# Side chains at a minibinder's interface with replication initiator protein A

The binder covers a surface of replication initiator protein A, from Gammaproteobacteria, where strands bearing hydrophobic side chains lie among polar loops and short, charged helices. It is a helical minibinder of 91 residues that meets this surface mainly through its first two helices and the loop between them.

Target sequence: MAKKPGSDVINPSRQMQLFEILDSRDSEFSNTVELYDALPKYYWGEQRELDPASIRNPVITRHFKSRGAEYSVKISPAIIEREAKDGVLHSVLIYPGPREEIVEEVLRRYAVSGSGREINDEAGVVFTISQLRRELARQKHTFRYDEIKESLLVMQKAHLECRRLSGDTTESFSGTFLGRTYLTTRKDYLNSDENTKGFTTFHPLVTHSIRSLTFRLYSYQISMQIRSSLARYIYKRMSHYWTQASEHNPYEFKVVSYLEASPRGLSVRMKDNLRAIRNALDELKKRDVLQDYYLEPIKSKEDRRVTKDAEVRCYPHPTFIARMKRANHHQKQLRQQPDPAD

Starting binder sequence: MREYLQYGEFNIALFEQHQRFPPEDPRENLRELRDFLADNEEHVEVLKRKLAEEGGEMSEEEREAFREMIRRLEEKIEEIKREIEKTEKEL

Backbone model:
């Protein structure tokens, strides 16, 4: 029996249309999806590229808590072939890192700006390498197009599993960071590969979040301008969970557990952990996310000279409060809209 | 049959994204617009040829989907031509 040709045609769904209702000319905002964007899924270490022979188990396992549920997060690196000087191909393991994070954020910005498409029930986006490079440069991230291509390849091959550990469910979302990726090249003989056309799907958890309406407005401009990976991580968590930010409702956390849940992890020396947090929060003050913050060391009961943790209390800048109110209002409007006809 | 319609949708979406995030440099913009024009014109011809040569083996729903994609692409082609003319005046 022949398959009907229209069944696989790319059509925007109602949920993709809701995800895309932002004014494309609004250069400040994008949508963030609740669970996927909060996961500690990137590798921030200096040595994100590894020789396969140097490691027995390259899978990174992290634990993450969200809204009372616990999750196991497993990241498998991409296996990439590279040619050595002698012409012999070698395998390198590459984890998605800060460059991949920034590239993915641009792809997500495109999706919310009218370029989102759904194919075979997976959310995705169209792009060209030229478009990606141009937007990254506009946001002060200058990459060569071969670097952008490699980031796309790394995300297409690296695997992310998010499994819920709490309760009786065995719910999990597994897939590559970018799913189906089609890169086509149309070359004039004198042109570069910059006009390579692509379509890619996002991770299944992104599609899930779009369909469940668990996405929020956040400042794309602030996120892209943040230089510290830790500061960006904190900013995204604040954007997800500090929805009622005010002078009377500060954002509070303890440093040890916060860093353990993050892609950074915990350094052996507490001094280094506290400095990393201070540097990240100072950047958030510079960018008008925070008005102020206070860090209170927690001393060891066995030796009062030893700091074993710290409590952090953050107060929002008025502009962050306004952004959260706008995000809350947008969320309310989404939940009040009637279901569209299919 | 579905890959032909998918490529049409990709072409339309990519041009629309170009218009939302255009190059600032008119020479770069013109090069990209000419690429979009060539790609869209080529695909219209592919769709027309497929419909003419294999339309008898398609359902009426399939034929109508091809006709609609051709119509949408031809509209975009005219849009792209107008943008090329506009961009040429900026040089």
């Amino acid at each position: 029996m022949a398959k009907k040709p229209g069944s696989d045609v790319i059509n925007p769904s109602r949920q993709m249309q809701l995800f895309e209702i932002l004014d494309s000319r609004d250069s400040e905002f994008s949508n963030t999806v609740e669970l996927y964007d909060a996961l500690p899924k990137y590798y921030w270490g200096e040595q994100r590229e590894l020789d396969p022979a140097s490691i027995r188990n390259p899978v990174i396992t992290r634990h993450f808590k969200s809204r009372g549920a616990e999750y196991s997060v497993k990241i498998s690196p991409a296996i990439i072939e590279r040619e050595a000087k002698d012409g012999v191909l070698h395998s390198v393991l590459i984890y998605p890192g800060p460059r991949e994070e920034i590239v993915e954020e641009v792809l997500r910005r495109y999706a919310v700006s009218g370029s989102g498409r759904e194919i075979n029930d997976e959310a995705g986006v169209v792009f060209t390498i030229s478009q990606l490079r141009r937007e990254l440069a506009r946001q002060k991230h200058t990459f060569r197009y071969d670097e952008i291509k490699e980031s796309l390849l790394v995300m297409q091959k690296a695997h992310l599993e998010c499994r819920r550990l709490s309760g009786d469910t065995t719910e999990s979302f597994s897939g590559t960071f970018l799913g189906r990726t089609y890169l086509t090249t149309r070359k004039d003989y004198l042109n570069s590969d910059e006009n390579t056309k692509g379509f890619t799907t996002f991770h299944p958890l992104v599609t899930h979040s779009i369909r469940s309406l668990t996405f929020r407005l956040y400042s794309y401009q602030i996120s892209m301008q943040i230089r510290s990976s830790l500061a960006r991580y904190i900013y995204k968590r604040m954007s997800h969970y500090w929805t009622q930010a005010s002078e009377h409702n500060p954002y509070e956390f303890k440093v040890v557990s916060y860093l353990e849940a993050s892609p950074r992890g915990l350094s052996v020396r507490m001094k280094d952990n506290l400095r990393a947090i201070r540097n990240a929060l100072d950047e958030l003050k510079k960018r008008d996310v925070l008005q102020d913050y206070y860090l209170e060391p927690i001393k060891s009961k066995e030796d009062r000279r030893v700091t074993k943790d710290a409590e952090v209390r953050c107060y929002p800048h008025p502009t962050f409060i306004a952004r959260m109110k706008r995000a809350n209002h947008h969320q309310k409007q989404l939940r009040q809209q009637p279901d569209p006809a299919d | 049959m579905r890959e032909y319609l998918q490529y049409g949708e990709f072409n339309i979406a990519l041009f629309e994204q170009h218009q939302r995030f255009p190059p600032e440099d008119p020479r770069e913009n013109l090069r990209e617009l000419r690429d979009f024009l060539a790609d869209n014109e080529e695909h219209v011809e592919v769709l027309k040829r497929k419909l003419a040569e294999e339309g008898g083996e398609m359902s009426e729903e399939e034929r109508e989907a091809f006709r609609e994609m051709i119509r949408r692409l031809e509209e975009k082609i005219e849009e792209i031509k107008r943008e090329i003319e506009k961009t040429e005046k900026e040089l």

All structures and binding outcomes here come from computation, with no experimental measurement behind them. Each variant applies one or more swaps to the baseline, the best binder up to that point.

## The charged face of helix 2

The first variant is E28N/E61Q. Binder Glu28 forms a salt bridge with target Arg134, while binder Glu61, in helix 3, has no lasting contact. The variant underperforms in silico and cannot be placed reliably on the target. Losing the charge opposite Arg134 is a plausible cause, though the swaps are not separated.

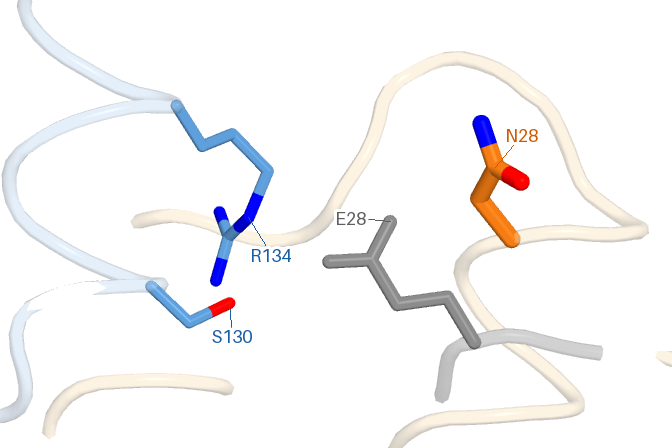
E28N near target Ser130 and Arg134, with the old side chain in gray, the new one in orange and target residues in blue. Only one of the repeated predictions is pictured each time, with dashes for its possible hydrogen bonds; the discussion ignores those that don't recur across predictions.

D35N neutralizes a binder aspartate that sits near the like charge of target Asp188. The computed result is about level with the baseline, so Asp35 stays. The asparagine hydrogen-bonds to target Asn195, but binder Asp39 loses its salt bridge to target Arg186, and the gains and losses may cancel.

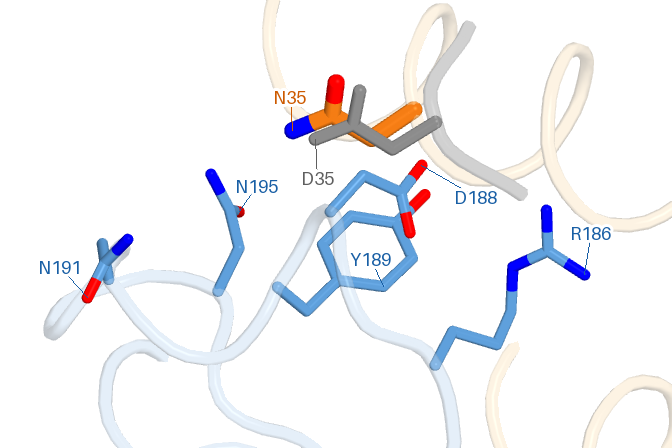
D35N among target Arg186, Asp188, Tyr189 and Asn195.

## Helix 1 across the strands and adjoining loop

In L14W/E45R, the outgoing Leu14 rests against target Val126, Phe127, Thr128 and Lys197, and binder Glu45 has no regular partner. This variant outperforms in silico, and both swaps enter the baseline. Trp14 keeps Val126 and Lys197, reaches target Thr184 and Gly198, and hydrogen-bonds to the Gly198 backbone. Arg45 finds no partner either, so the indole, with its broad face and NH donor, is the likelier contributor.

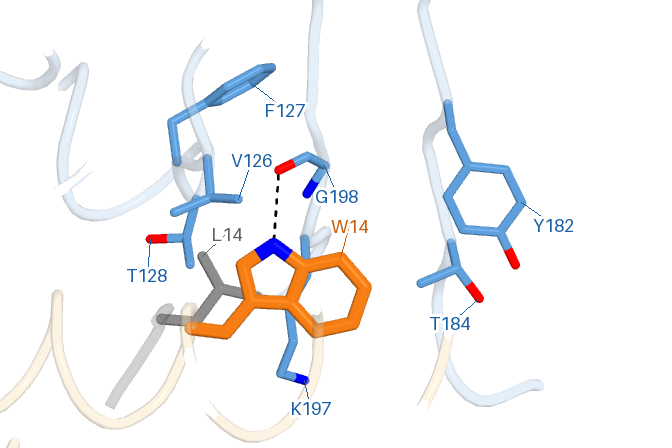
L14W beside target Val126, Thr184, Lys197 and Gly198.

R20T replaces a binder arginine that lies against target Ser24 and Gly114 and hydrogen-bonds to Ser115 and the Gly114 backbone, close to the like charge of Arg117. It underperforms in silico by a wide margin, and no dependable binding pose emerges. Threonine is probably too short to reach the loop's acceptors, which appear to matter more than any repulsion from Arg117.

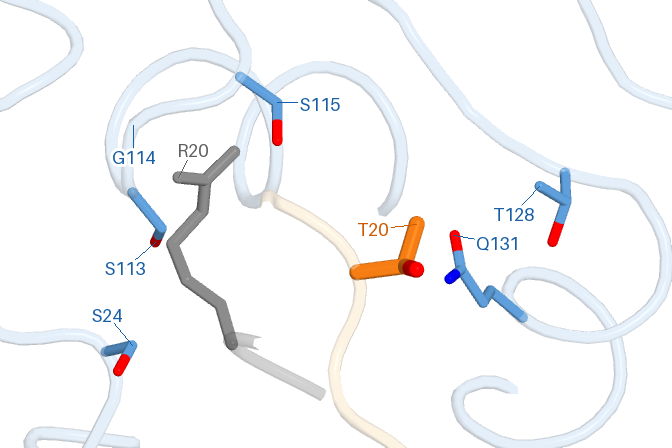
R20T laid onto the baseline's pose, near target Ser113, Gly114 and Ser115.

Q6L/F10L alters binder Gln6, which only grazes target Ile119, and Phe10, which contacts target Ile119, Val126 and Phe199. The pair outperforms in silico and becomes the baseline. Leu6 lies against target Ile119 and Tyr182, Leu10 retains Ile119 and Phe199, and binder Gln17 now meets Val126. Helix 1 may sit more comfortably on the strands, but this comparison cannot assign the gain to either leucine.

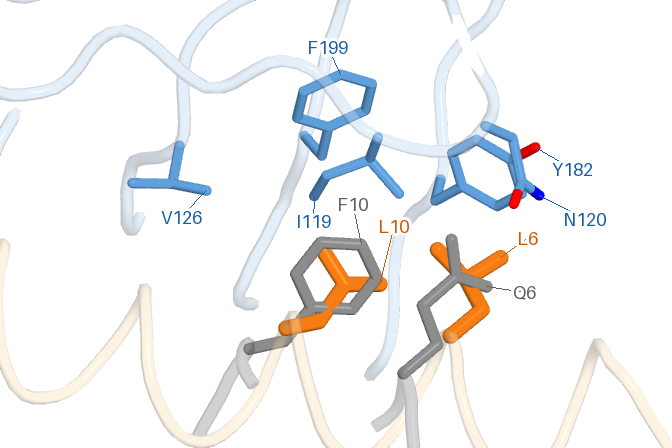
Q6L/F10L with target Ile119, Val126, Tyr182 and Phe199.

## The helix 2 edge and the strand surface

E32W exchanges the binder glutamate paired with target Arg134 for a bulky aromatic. In silico, it underperforms. The tryptophan merely brushes target Thr128, Asn195 and Lys197, apparently giving up a salt bridge for little burial.

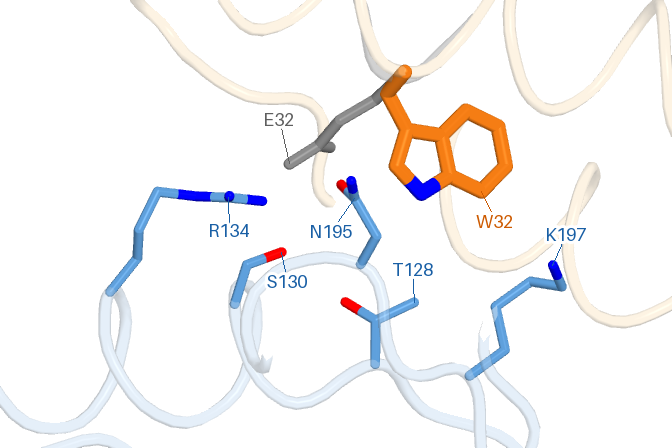
E32W near target Thr128, Arg134, Asn195 and Lys197.

W14L removes the indole that spans target Val126, Thr184, Lys197 and Gly198 and bonds to the Gly198 backbone. The variant heavily underperforms in silico. Leucine returns to its earlier neighbors without that hydrogen bond, the pose shifts, and binder Leu10 and Phe36 lose target Phe199 and Lys197, respectively. Since Arg45 is still present, this isolates the value of Trp14, which seems to help set the position of the whole binder.

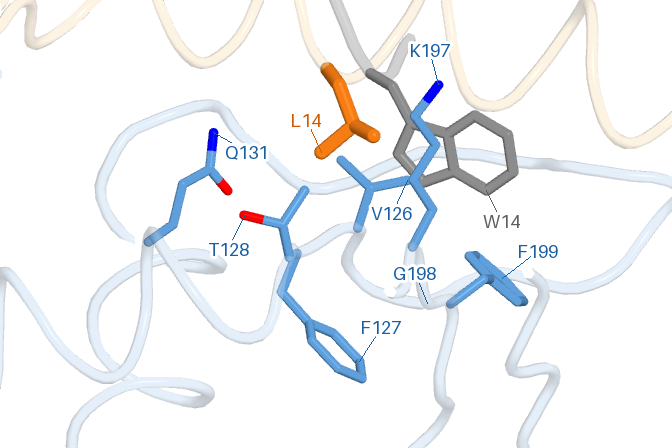
W14L among target Val126, Phe127, Thr128, Lys197 and Gly198.

## Around target Arg117, Arg134 and Tyr110

A13S/E28R changes binder Ala13, nestled against target Arg117 and Val126, and reverses the charge of Glu28, a partner of target Arg134. The combination underperforms in silico. Ser13 keeps Val126 and hydrogen-bonds to Arg117, while Arg28 pairs with target Glu194 instead. These new bonds may not compensate for leaving Arg134, although the serine could also carry a cost.

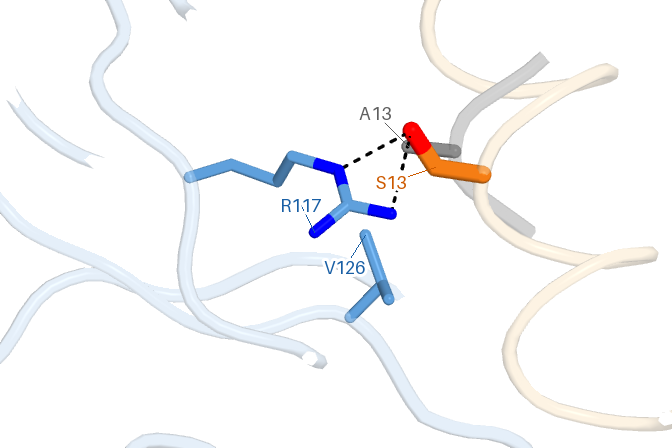
A13S beside target Arg117 and Val126.

E28D shortens that same binder partner of Arg134 by a methylene while preserving its charge. It underperforms the baseline in silico. Asp28 holds no consistent contact, suggesting that this position needs reach as well as a negative charge. The results with asparagine and arginine fit that reading.

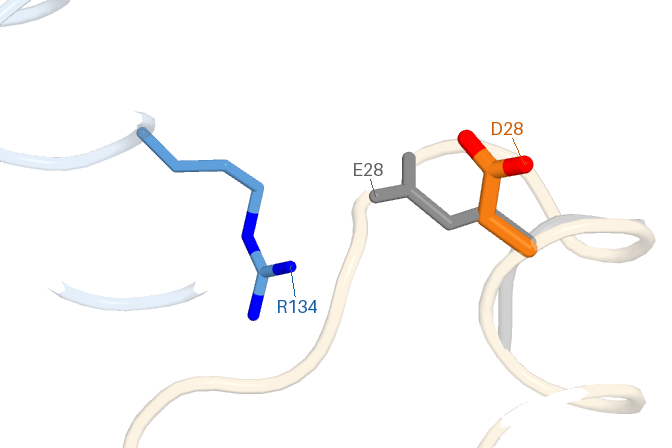
E28D opposite target Arg134.

F21A/E32D trims binder Phe21, a loop residue resting on target Tyr110, and Glu32, also salt-bridged to target Arg134. The resulting variant underperforms in silico. Ala21 makes a backbone hydrogen bond to Arg134 but loses the aromatic packing, and Asp32 only skims target Ser130, Arg134 and Asn195. Either loss could account for the decline.

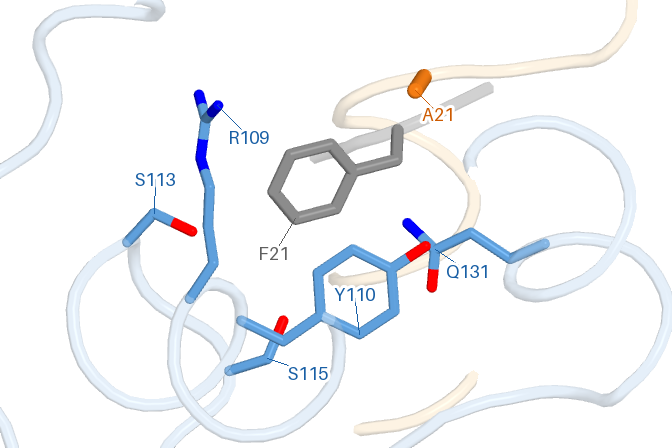
F21A near target Tyr110, Ser113 and Gln131.

## Around target Phe199, Lys197 and Ile119

L10I/F36L involves binder Leu10, which contacts target Ile119 and Phe199, and Phe36, which leans on target Lys197. In silico it underperforms severely. Ile10 keeps Phe199 but trades Ile119 for target Leu183, and Leu36 still touches Lys197. Binder Gln17 and Arg20 lose backbone-mediated hydrogen bonds to target Gln131 and Gly114, respectively. Branching nearer the backbone at position 10 might disturb helix 1, but the smaller side chain at 36 cannot be excluded.

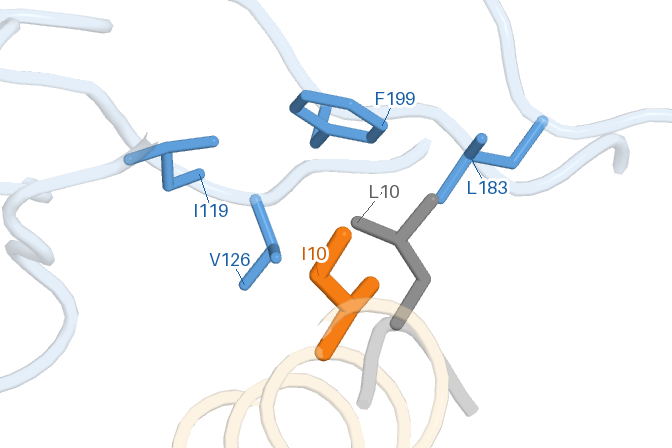
L10I with target Ile119, Val126, Leu183 and Phe199.

D35S/E54H replaces binder Asp35, by now salt-bridged to target Arg186 and lying against Tyr189, along with Glu54, which has no persistent contact. The variant roughly ties in silico, and neither swap is kept. Ser35 hydrogen-bonds to target Lys197, while His54 remains unengaged. Together with D35N, this suggests that position 35 accepts several small polar residues.

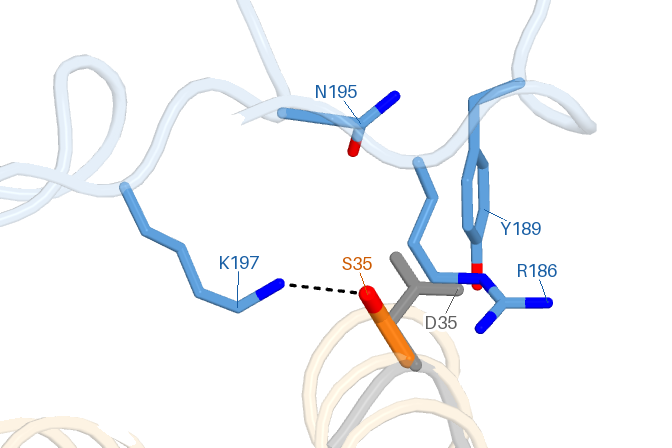
D35S near target Arg186, Tyr189 and Lys197.

R2K/W14L combines a swap at binder Arg2, which has no stable contact in this baseline, with removal of the indole bonded to target Gly198. It underperforms in silico by a large amount. Lys2 makes no lasting contact, the pose moves, and binder Leu10 again loses target Phe199. The resemblance to W14L alone points to the missing tryptophan.

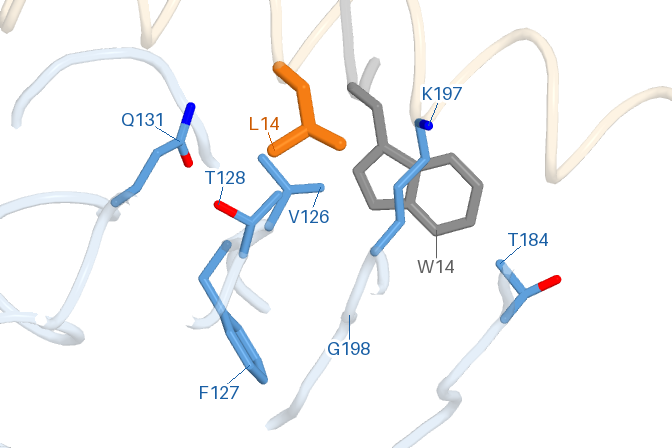
W14L beside target Val126, Thr128, Thr184, Lys197 and Gly198.

L6Q restores the starting glutamine where binder Leu6 contacts target Ile119 and Tyr182. It outperforms in silico and becomes the baseline. Gln6 makes only glancing contact with target Ile119 and Asn120, so the contacts do not explain the gain. The comparison does show that Leu6 is unnecessary, leaving F10L as the helpful half of Q6L/F10L.

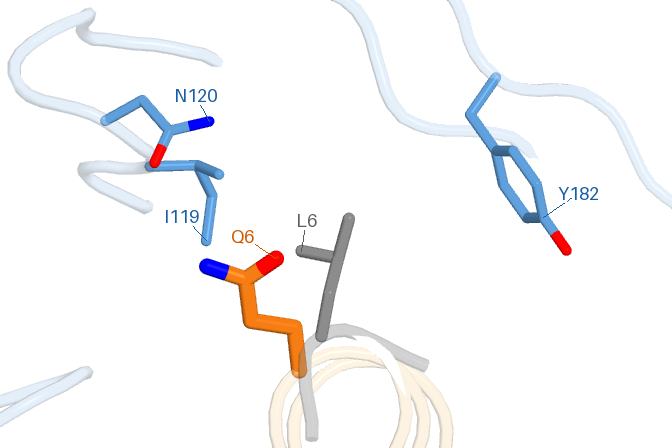
L6Q near target Ile119, Asn120 and Tyr182.

## Target Ser130 and the Gly198 backbone

E32D, on its own, shortens a binder glutamate that hydrogen-bonds to target Ser130 and pairs with Arg134, near the like charge of Glu194. The swap underperforms in silico. Asp32 keeps the salt bridge but loses Ser130. Glutamate probably suits this site because it can reach both, which neither aspartate nor tryptophan manages.

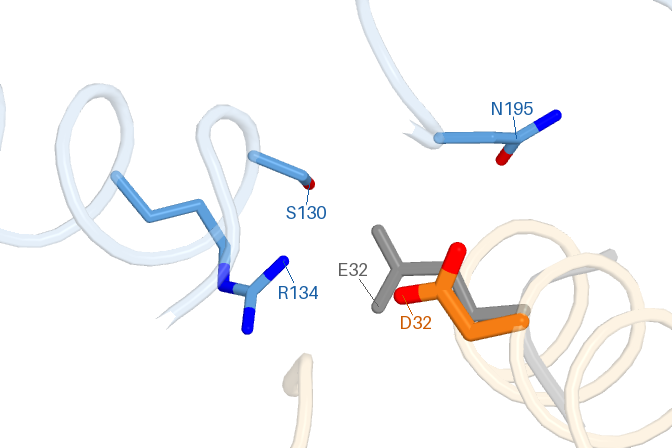
E32D with target Ser130, Arg134 and Asn195.

W14F puts a smaller aromatic in place of binder Trp14, which covers target Val126, Tyr182, Thr184, Lys197 and Gly198 and bonds to the Gly198 backbone. Phenylalanine underperforms in silico. It retains Val126, Lys197 and Gly198 but loses Tyr182, Thr184 and the hydrogen bond. As with leucine, the likely shortfall is in size, the NH donor, or both.

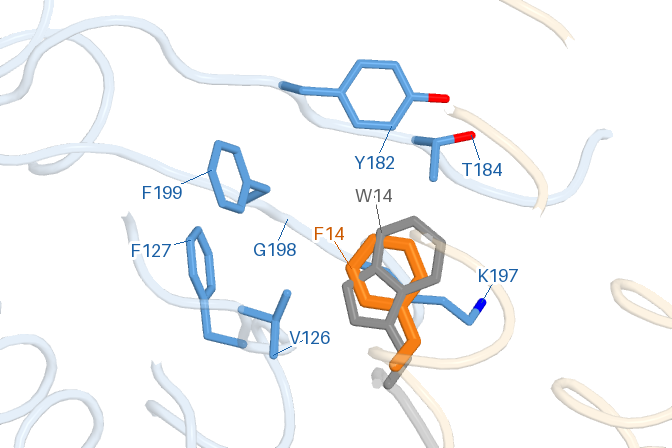
W14F among target Val126, Tyr182, Thr184, Lys197 and Gly198.

## The assembled interface

The best design is the L6Q variant, which differs from the start by F10L/L14W/E45R. It far outperforms the starting binder in silico, and its interface is predicted with confidence. Arg45 travels with Trp14 and has no demonstrated role of its own.

Best binder sequence: MREYLQYGELNIAWFEQHQRFPPEDPRENLRELRDFLADNEEHVRVLKRKLAEEGGEMSEEEREAFREMIRRLEEKIEEIKREIEKTEKEL

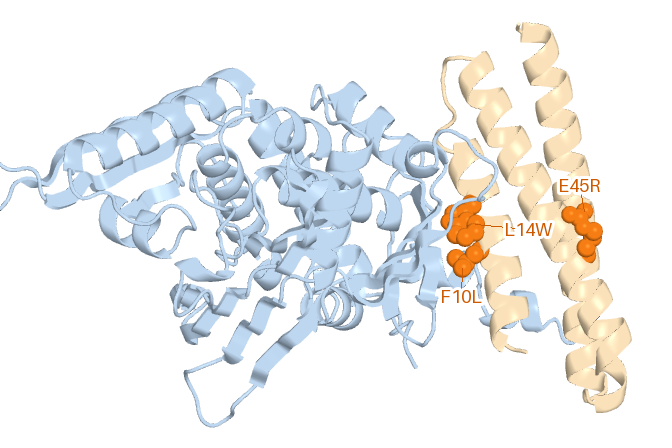
The whole final complex, with the target in pale blue, the binder in pale orange and side chains that differ from the start as orange spheres.

On the target's strands, the predictions favor tryptophan at binder position 14, spread between Val126, Thr184 and Lys197 and hydrogen-bonded to the Gly198 backbone. They prefer leucine to phenylalanine at position 10, against target Phe199, and glutamine to leucine at position 6, despite leucine's extra packing.

On the polar surface, they favor long side chains: binder Arg20 reaching the target loop from Ser113 to Ser115, and binder Glu28 and Glu32 reaching target Arg134, with Glu32 also bonding to Ser130. Binder Glu16, Gln17 and Asp39 make polar contacts with target Arg117, Gln131 and Arg186, respectively, but remain untested. Binder Phe21 and Phe36 are sensible to retain, although each is changed only alongside another swap. Position 35 appears tolerant of small polar residues.

The computed results argue against shrinking Trp14 or Arg20, shortening either glutamate or removing its negative charge, and combining Ile10 with Leu36.